Biochemist: The target is an EthD domain-containing protein from Eubacteriales: MVIFQIMYPYGEDRRFDIEYYLKSHLVNAKKLLGKACLKVEVTRGFKEFYQDTTPFFAFSARLVFENEETFFKAYTEDVDTFLMEDIPRFTDIAPVWQLEEIVYQETSI

The starting antibody Fv, with its heavy chain (HC) and light chain (LC) each numbered sequentially: VH: EVQLVESGGGLVQPGGSLRLSCAASGFWIELFRIHWVRQAPGKGLEWLGEINPRFGITDYADSVKGRFTISADTSKNTAYLQMNSLRAEDTAVYYCARSSIFPLFGMFSYWGQGTLVTVSS VL: DIQMTQSPSSLSASVGDRVTITCRASQDISDGLAWYQQKPGKAPKLLIYSADTLRSGVPSRFSGSGSGTDFTLTISSLQPEDFATYYCQQYYSSPFTFGQGTKVEIK

Structure prediction before any mutation:
């Protein structure tokens, strides 16, 4: 399984409209990505753990795909263009992106 | 709507300098790459260079390296081409173009309408 | 630098003809190739990217093929509005070089 990870770095006085993000940005992104996108998780950073201060990332999103091939087939130019052009509508934070592979997963009872 | 508008073209003498602007609207330039491309009258397209405005990273074609400088002002959503030591062979229409920051989509999906630079005595 | 060589430099064809334009890269560029259409006095317009992917809104009579070093743009049935100059461009490696162009004229 492959994860498309999007992370919005924390910054003092930065704007992130979580309501628009969930109700519009993600809805449209999932529509364009289609059934290739198996799962979406969005987290809000609230605390840097070691020093008990502001978080490294204000928000993060994880989009799960079966494999790299499935991801690149779904991530067309239209998807890329929508994601990049829509960012200013909900945040003034420039995100960072990476692809990740699940190398271990366990669910506690 | 996405738009790129070049400005600052005109007549300049050999050895002179000129600064072109590429004003963007409908997107934030720091989320994309901006390219400069020129076309001499009756000739083909020549890539001149690029900027990643978020990190200020530039690259140039050998034909203009050392004479041309690309910059950006993200607060004005505008990229610039500073042209120094101009020569007659620099006479061309100058375009700016946008590409994704992802190399897989490094093609130029949006172009401005161009601005004419004429270098003559 | 990667050189892009287009062939032919110009051609004349009738409405309804199948037109083929080729582009050769001096090195393997995988599928990092785009095709642009330019009409007189206008900016170039992206037609095809990744060698064979038609940009949204481009008529289906345009198609691209190839990978590595040899690439082809095909217009399956030439229309009067297809009178233009066509350019290939590699975006595999900087500097991002263009072919010399192919002028398509309608008889």
């Amino acid at each position: 399984m492959v994860i498309f990870q999007i992370m919005y770095p924390y910054g003092e006085d930065r704007r992130f409209d979580i309501e628009y993000y969930l109700k519009s940005h993600l809805v449209n992104a999932k529509k364009l990505l289609g059934k290739a996108c198996l799962k979406v998780e969005v987290t809000r950073g609230f605390k840097e753990f070691y020093q008990d201060t502001t978080p490294f990332f204000a928000f993060s999103a994880r989009l799960v795909f079966e494999n790299e091939e499935t991801f690149f087939k779904a991530y067309t130019e239209d998807v890329d263009t929508f994601l990049m052009e829509d960012i200013p509508r909900f945040t003034d934070i420039a995100p960072v992106w990476q692809l990740e592979e699940i190398v271990y997963q366990e669910t506690s009872i | 709507e996405v738009q790129l508008v070049e400005s600052g073209g005109g007549l300049v003498q050999p050895g002179g300098s000129l600064r072109l602007s590429c004003a963007a609207s409908g997107f934030w330039i720091e989320l994309f790459r901006i390219h400069w491309v020129r076309q001499a009258p009756g000739k083909g397209l020549e890539w001149l260079g690029e900027i990643n405005p978020r990190f200020g990273i530039t690259d140039y074609a050998d034909s203009v390296k050392g004479r041309f400088t690309i910059s950006a002002d993200t607060s004005k959503n505008t990229a610039y081409l500073q042209m120094n030591s101009l020569r007659a062979e620099d006479t061309a229409v100058y375009y700016c173009a946008r590409s994704s920051i992802f190399p897989l989509f490094g093609m130029f999906s949006y172009w401005g309408q161009g601005t004419l630079v004429t270098v003559s005595s | 630098d990667i050189q892009m060589t287009q062939s032919p430099s110009s051609l004349s064809a009738s409405v309804g003809d199948r037109v083929t334009i080729t582009c050769r890269a001096s090195q393997d560029i995988s599928d990092g190739l785009a095709w642009y259409q330019q009409k007189p006095g206008k900016a170039p317009k992206l037609l095809i990217y990744s060698a064979d992917t038609l940009r949204s809104g481009v008529p289906s009579r345009f198609s691209g093929s190839g990978s590595g070093t040899d690439f082809t743009l095909t217009i399956s049935s030439l229309q009067p509005e297809d009178f233009a100059t066509y350019y290939c461009q590699q975006y595999y490696s900087s500097p991002f070089t263009f072919g010399q162009g192919t002028k398509v004229e309608i008889k």

Structural biologist: Every structure and binding effect here comes from computation rather than experiment.

Biochemist: Quick sanity check on HC R98M with LC Y49S: gain, loss, or wash?

Structural biologist: A large predicted loss. HC R98, in CDR-H3, forms a salt bridge with target E85, which methionine only grazes. LC Y49, a framework residue, rests against target E77, while serine makes no lasting contact. New contacts appear elsewhere but apparently cannot compensate. Either swap could be responsible, and the starting design remains the incumbent.

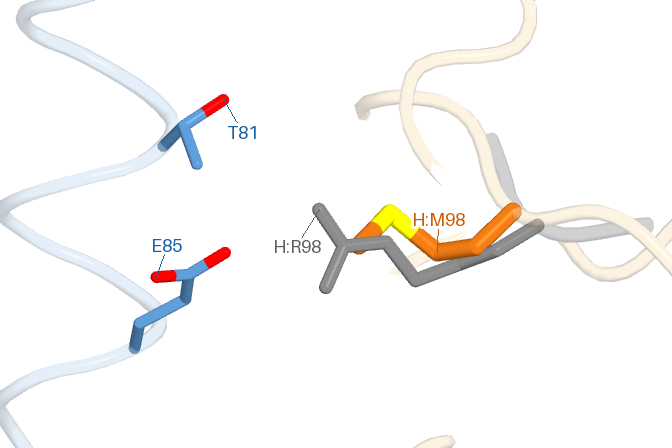
HC R98M near target T81 and E85, with the old side chain gray, the new one orange and target residues blue. Only one of the repeated predictions is pictured each time, with dashes for its possible hydrogen bonds; some don't hold up in repeat predictions, and the text doesn't count them.

Biochemist: I'm thinking about HC N52I. Is it worth it?

Structural biologist: Not for binding; no change is expected. Neither asparagine nor isoleucine at this CDR-H2 position holds a contact with the target, so the incumbent stays.

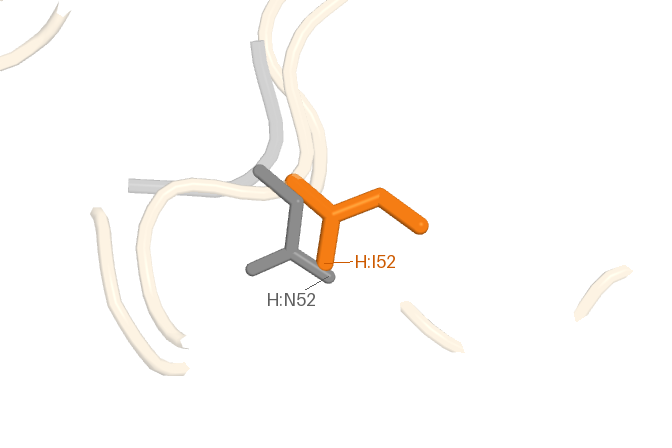
HC N52I, with no target residue close enough to draw.

Biochemist: How should HC R54Y with HC I101L compare with the incumbent?

Structural biologist: Likely comparable, so neither is kept. In CDR-H2, HC R54 hydrogen-bonds to the backbone of target A94 and P95. Tyrosine retains the P95 bond and still leans on A94. In CDR-H3, leucine keeps isoleucine's contact with target W97 and adds M84. It looks like an even trade.

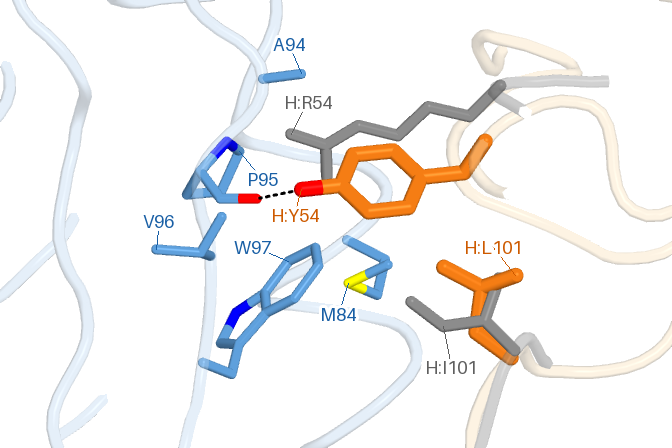
HC R54Y and I101L beside target M84, A94, P95 and W97.

Biochemist: Might HC M107H be expected to bind more poorly?

Structural biologist: No; it should bind better. Methionine at this CDR-H3 position simply lies against target E77. Histidine keeps that contact and adds a hydrogen bond, and giving the acidic residue a polar partner probably explains the gain. This becomes the incumbent.

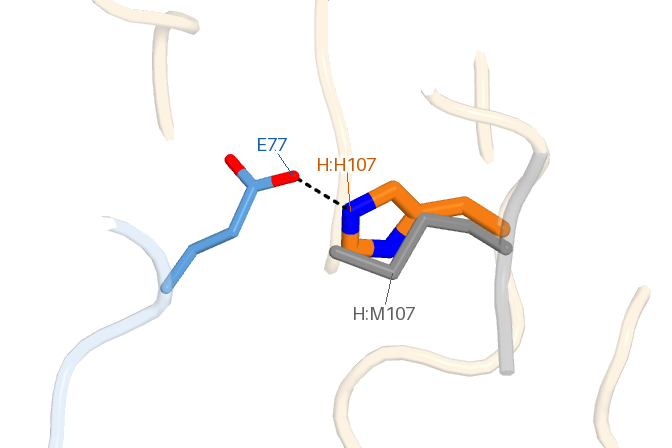
HC M107H beside target E77.

Biochemist: What's the binding outcome of HC R54Y with HC L104R?

Structural biologist: A predicted improvement, and both are carried forward. HC Y54 gives up arginine's contacts with target A94, keeps the P95 backbone bond and now lies against W97. HC 104, in CDR-H3, only brushes target F72 as either leucine or arginine, while HC I101 gains contact with M84. The aromatic pairing may help, but R54Y was part of a neutral pair earlier, so I can't credit either swap alone.

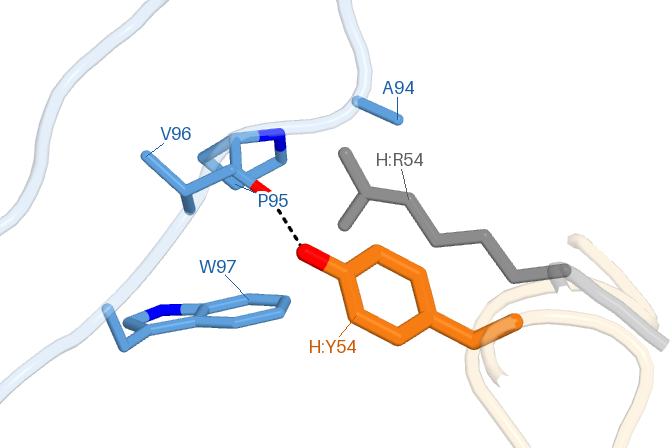
HC R54Y beside target A94, P95, V96 and W97.

Biochemist: What does HC I101L alone do to binding?

Structural biologist: Nothing, in the prediction. Both isomers sit against target M84, which seems to accept either greasy shape. HC W28 loses its contact with target I87 at no evident cost. We keep the incumbent.

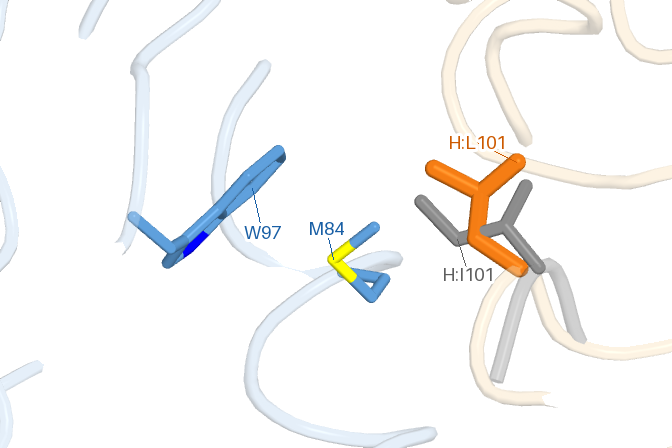
HC I101L near target M84 and W97.

Biochemist: Quick check on HC F102L: gain, loss, or wash?

Structural biologist: A predicted loss. This CDR-H3 phenylalanine touches both target F72 and Y75, whereas leucine reaches only Y75. HC I101 also loses M84, although HC R104 gains a hydrogen bond to the F72 backbone. I infer that spanning the target's aromatic patch takes the larger ring, so F102 stays.

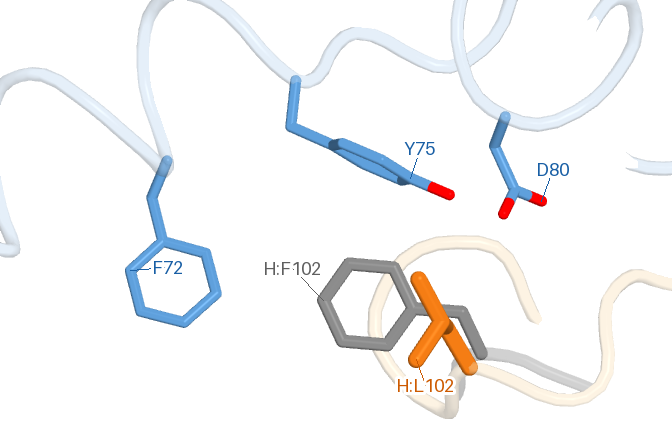
HC F102L near target F72, Y75 and D80.

Biochemist: Would HC F32Y with LC Y49I be worth having?

Structural biologist: Probably not; binding is predicted to fall sharply, so both are dropped. HC 32, in CDR-H1, still meets target M84, and LC 49 still meets E77. The changes lie elsewhere: HC Y54 shifts toward target A94 and V96, losing its P95 bond and W97 contact, and HC W28 loses I87. That rearrangement may be the cost, but I can't say which swap causes it.

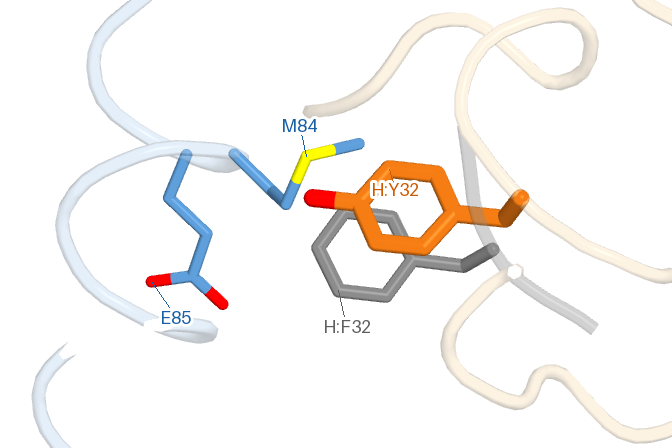
HC F32Y beside target M84 and E85.

Biochemist: Give me the expected outcome of HC Y54E relative to the incumbent.

Structural biologist: Likely much impaired. Glutamate loses both the P95 backbone bond and the W97 contact, and merely skims target A94. A carboxylate normally cannot donate a hydrogen bond to a backbone carbonyl, and it is a poor substitute for a ring against tryptophan. A new bond from HC S109 to target E77 doesn't rescue it, so tyrosine stays.

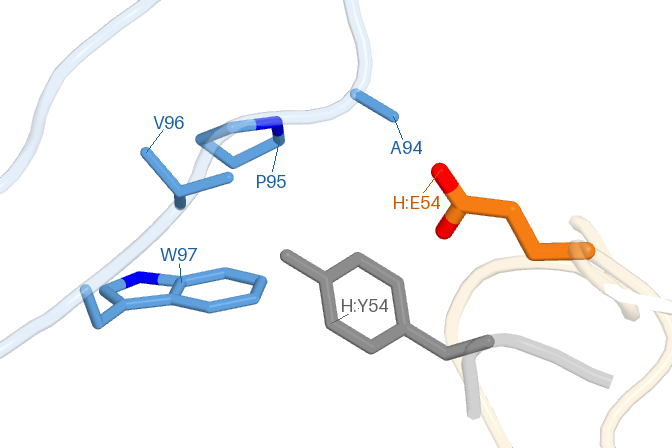
HC Y54E near target A94, P95 and W97.

Biochemist: Might HC F102L with HC H107F bind more poorly?

Structural biologist: Yes, poorer binding is expected. Leucine again loses target F72. Phenylalanine at HC 107 still touches target E77 but cannot make histidine's hydrogen bond, while HC R104 picks up a bond to the Y75 backbone. Since F102L is unfavorable by itself, the cost of H107F is unclear. Neither is kept.

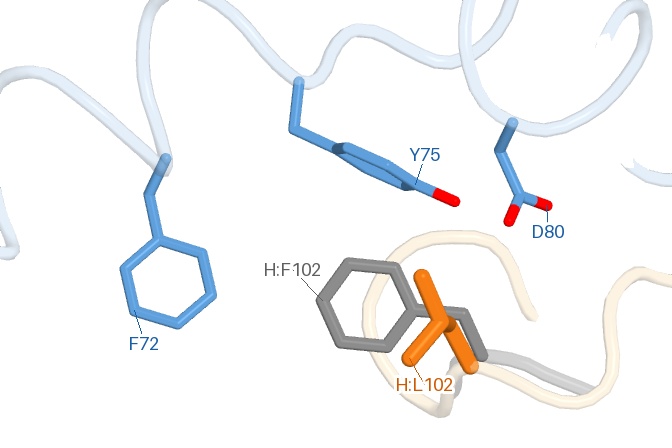
HC F102L near target F72, Y75 and D80.

Biochemist: What comes of HC Y54F with HC Y110F?

Structural biologist: A predicted reduction, leaving the incumbent in place. Each swap removes a hydroxyl. HC F54 still lies against target W97 but loses the P95 bond. HC 110, in CDR-H3, loses its faint touch on target E85, and HC W28 lets go of I87. The missing hydrogen bond is a plausible cause, though this pair doesn't isolate it.

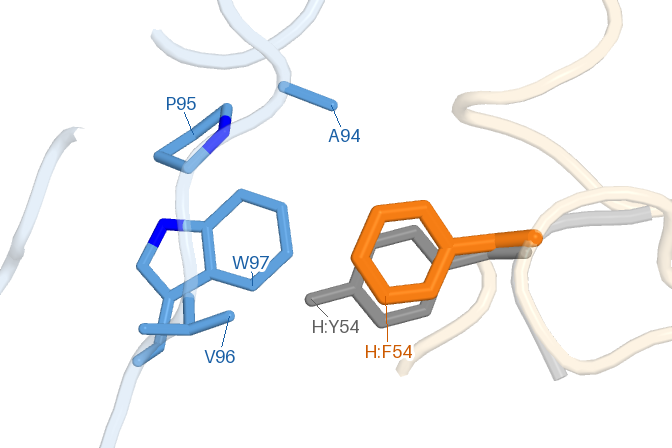
HC Y54F beside target P95 and W97.

Biochemist: A verdict on the binding effect of HC E30N with HC L31M?

Structural biologist: None, as modelled. Both sit in CDR-H1, where HC 30 hardly reaches target A94 either way. Methionine keeps leucine's contacts with target M84 and I87 and extends to A94, P95 and W97. Touching more residues need not mean tighter predicted binding, and the incumbent stands.

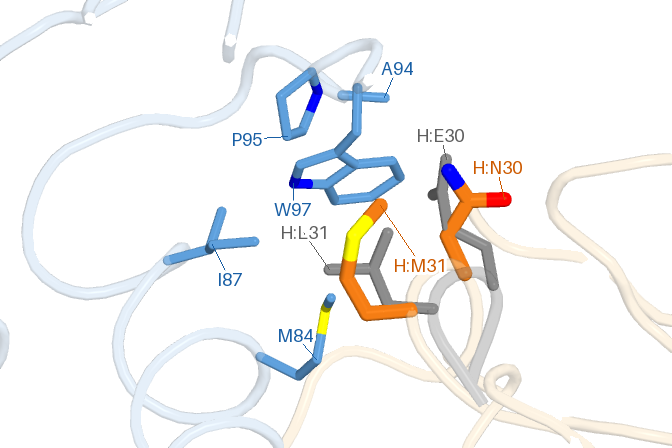
HC E30N and L31M near target M84, I87, A94, P95 and W97.

Biochemist: And HC E30L with HC I101L: gain, loss, or wash?

Structural biologist: A predicted gain, making this the incumbent. HC 30 still only grazes target A94, and HC 101 still rests on M84, so the contacts don't explain it. I101L alone was neutral on the same background, which points to E30L or to the combination.

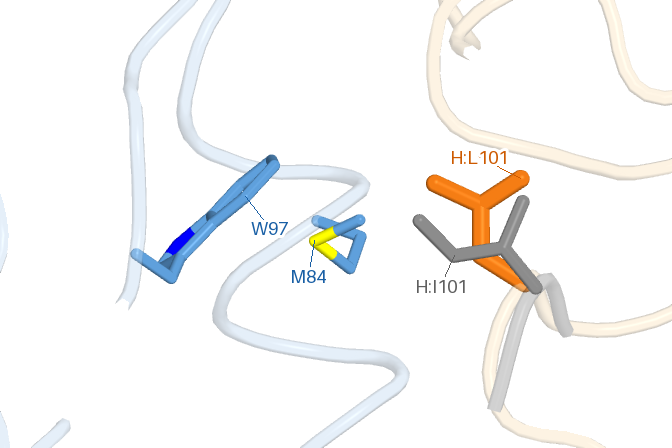
HC I101L near target M84 and W97.

Biochemist: I'm considering HC L101P. Worth it?

Structural biologist: Probably not; binding is predicted to fall. Proline still touches target M84, but HC F32 loses its contact with E85. Proline restricts the backbone and lacks an amide hydrogen, so it may distort CDR-H3 in a way that leucine and isoleucine don't. Leucine stays.

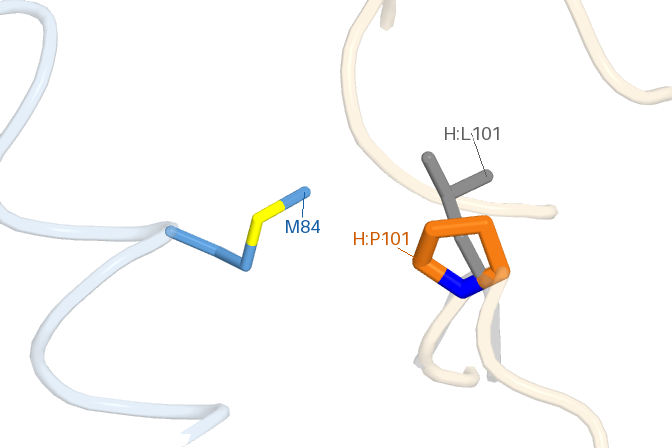
HC L101P beside target M84.

Biochemist: Where should HC F27L with HC F105G stand against the incumbent?

Structural biologist: Likely impaired, so neither is adopted. HC 27, in CDR-H1, loses only a marginal contact with target E85. HC F105, in CDR-H3, covers target Y75, T76, E77 and D80, whereas glycine offers just a backbone hydrogen bond to E77. Its neighbors find some new contacts, but HC S100 loses its D80 bond, L101 loses M84 and F102 loses F72. I suspect the missing F105 ring, though the swaps come together.

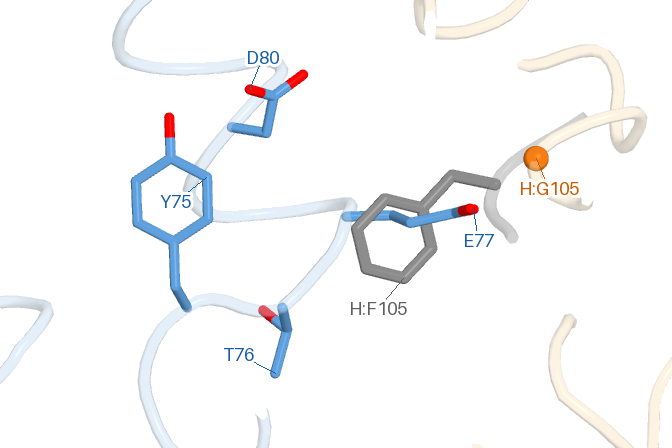
HC F105G beside target Y75, T76, E77 and D80.

Biochemist: Would you expect HC Y54Q to bind more poorly?

Structural biologist: Yes, weaker binding is predicted. Glutamine preserves the bond to the target's P95 backbone but loses W97, and HC L101 loses M84. The hydrogen bond alone seems insufficient, since arginine and tyrosine each combine it with side-chain packing. The incumbent is unchanged.

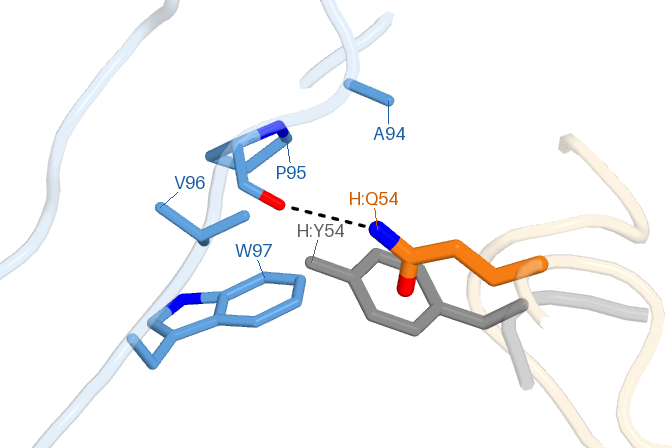
HC Y54Q near target P95 and W97.

Biochemist: Which design comes out best overall?

Structural biologist: The one carrying HC E30L, R54Y, I101L, L104R and M107H, with the LC unchanged. It is predicted to bind far better than the start, and its interface is modelled with confidence: VH: EVQLVESGGGLVQPGGSLRLSCAASGFWILLFRIHWVRQAPGKGLEWLGEINPYFGITDYADSVKGRFTISADTSKNTAYLQMNSLRAEDTAVYYCARSSLFPRFGHFSYWGQGTLVTVSS VL: DIQMTQSPSSLSASVGDRVTITCRASQDISDGLAWYQQKPGKAPKLLIYSADTLRSGVPSRFSGSGSGTDFTLTISSLQPEDFATYYCQQYYSSPFTFGQGTKVEIK

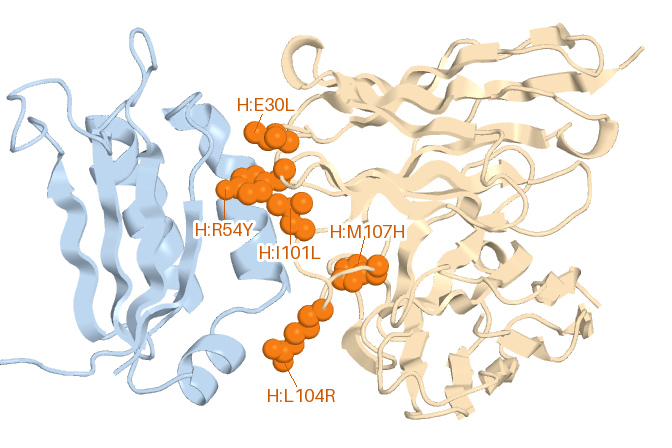
The whole final complex, target pale blue and binder pale orange, with side chains that differ from the start as orange spheres.

Biochemist: So what does this target want from a binder?

Structural biologist: The predictions favor polar partners for its helical acids: HC R98 for target E85, HC S100 for D80 and HC H107 for E77, with LC Y49 alongside. Of these, only histidine's contribution is isolated by a single swap.

They also favor bulky nonpolar cover. HC F102 spans target F72 and Y75, and HC F105 lies across Y75 to E77 and D80. HC L31, F32 and either leucine or isoleucine at 101 surround target M84, while HC W28 covers I87, P88 and the loop from D92 to A94. At HC 54, the preference is for a side chain that both bonds to the target's backbone and packs, as tyrosine does with P95 and W97. HC L30 and R104 arrive in favorable pairs without clear contact explanations.

The predictions argue against glutamate or glutamine at HC 54, proline at 101 and leucine at 102. With less certainty, because those swaps come paired, they also discourage giving up the HC R98 salt bridge, the HC Y54 hydroxyl, or the rings of HC F105 and LC Y49.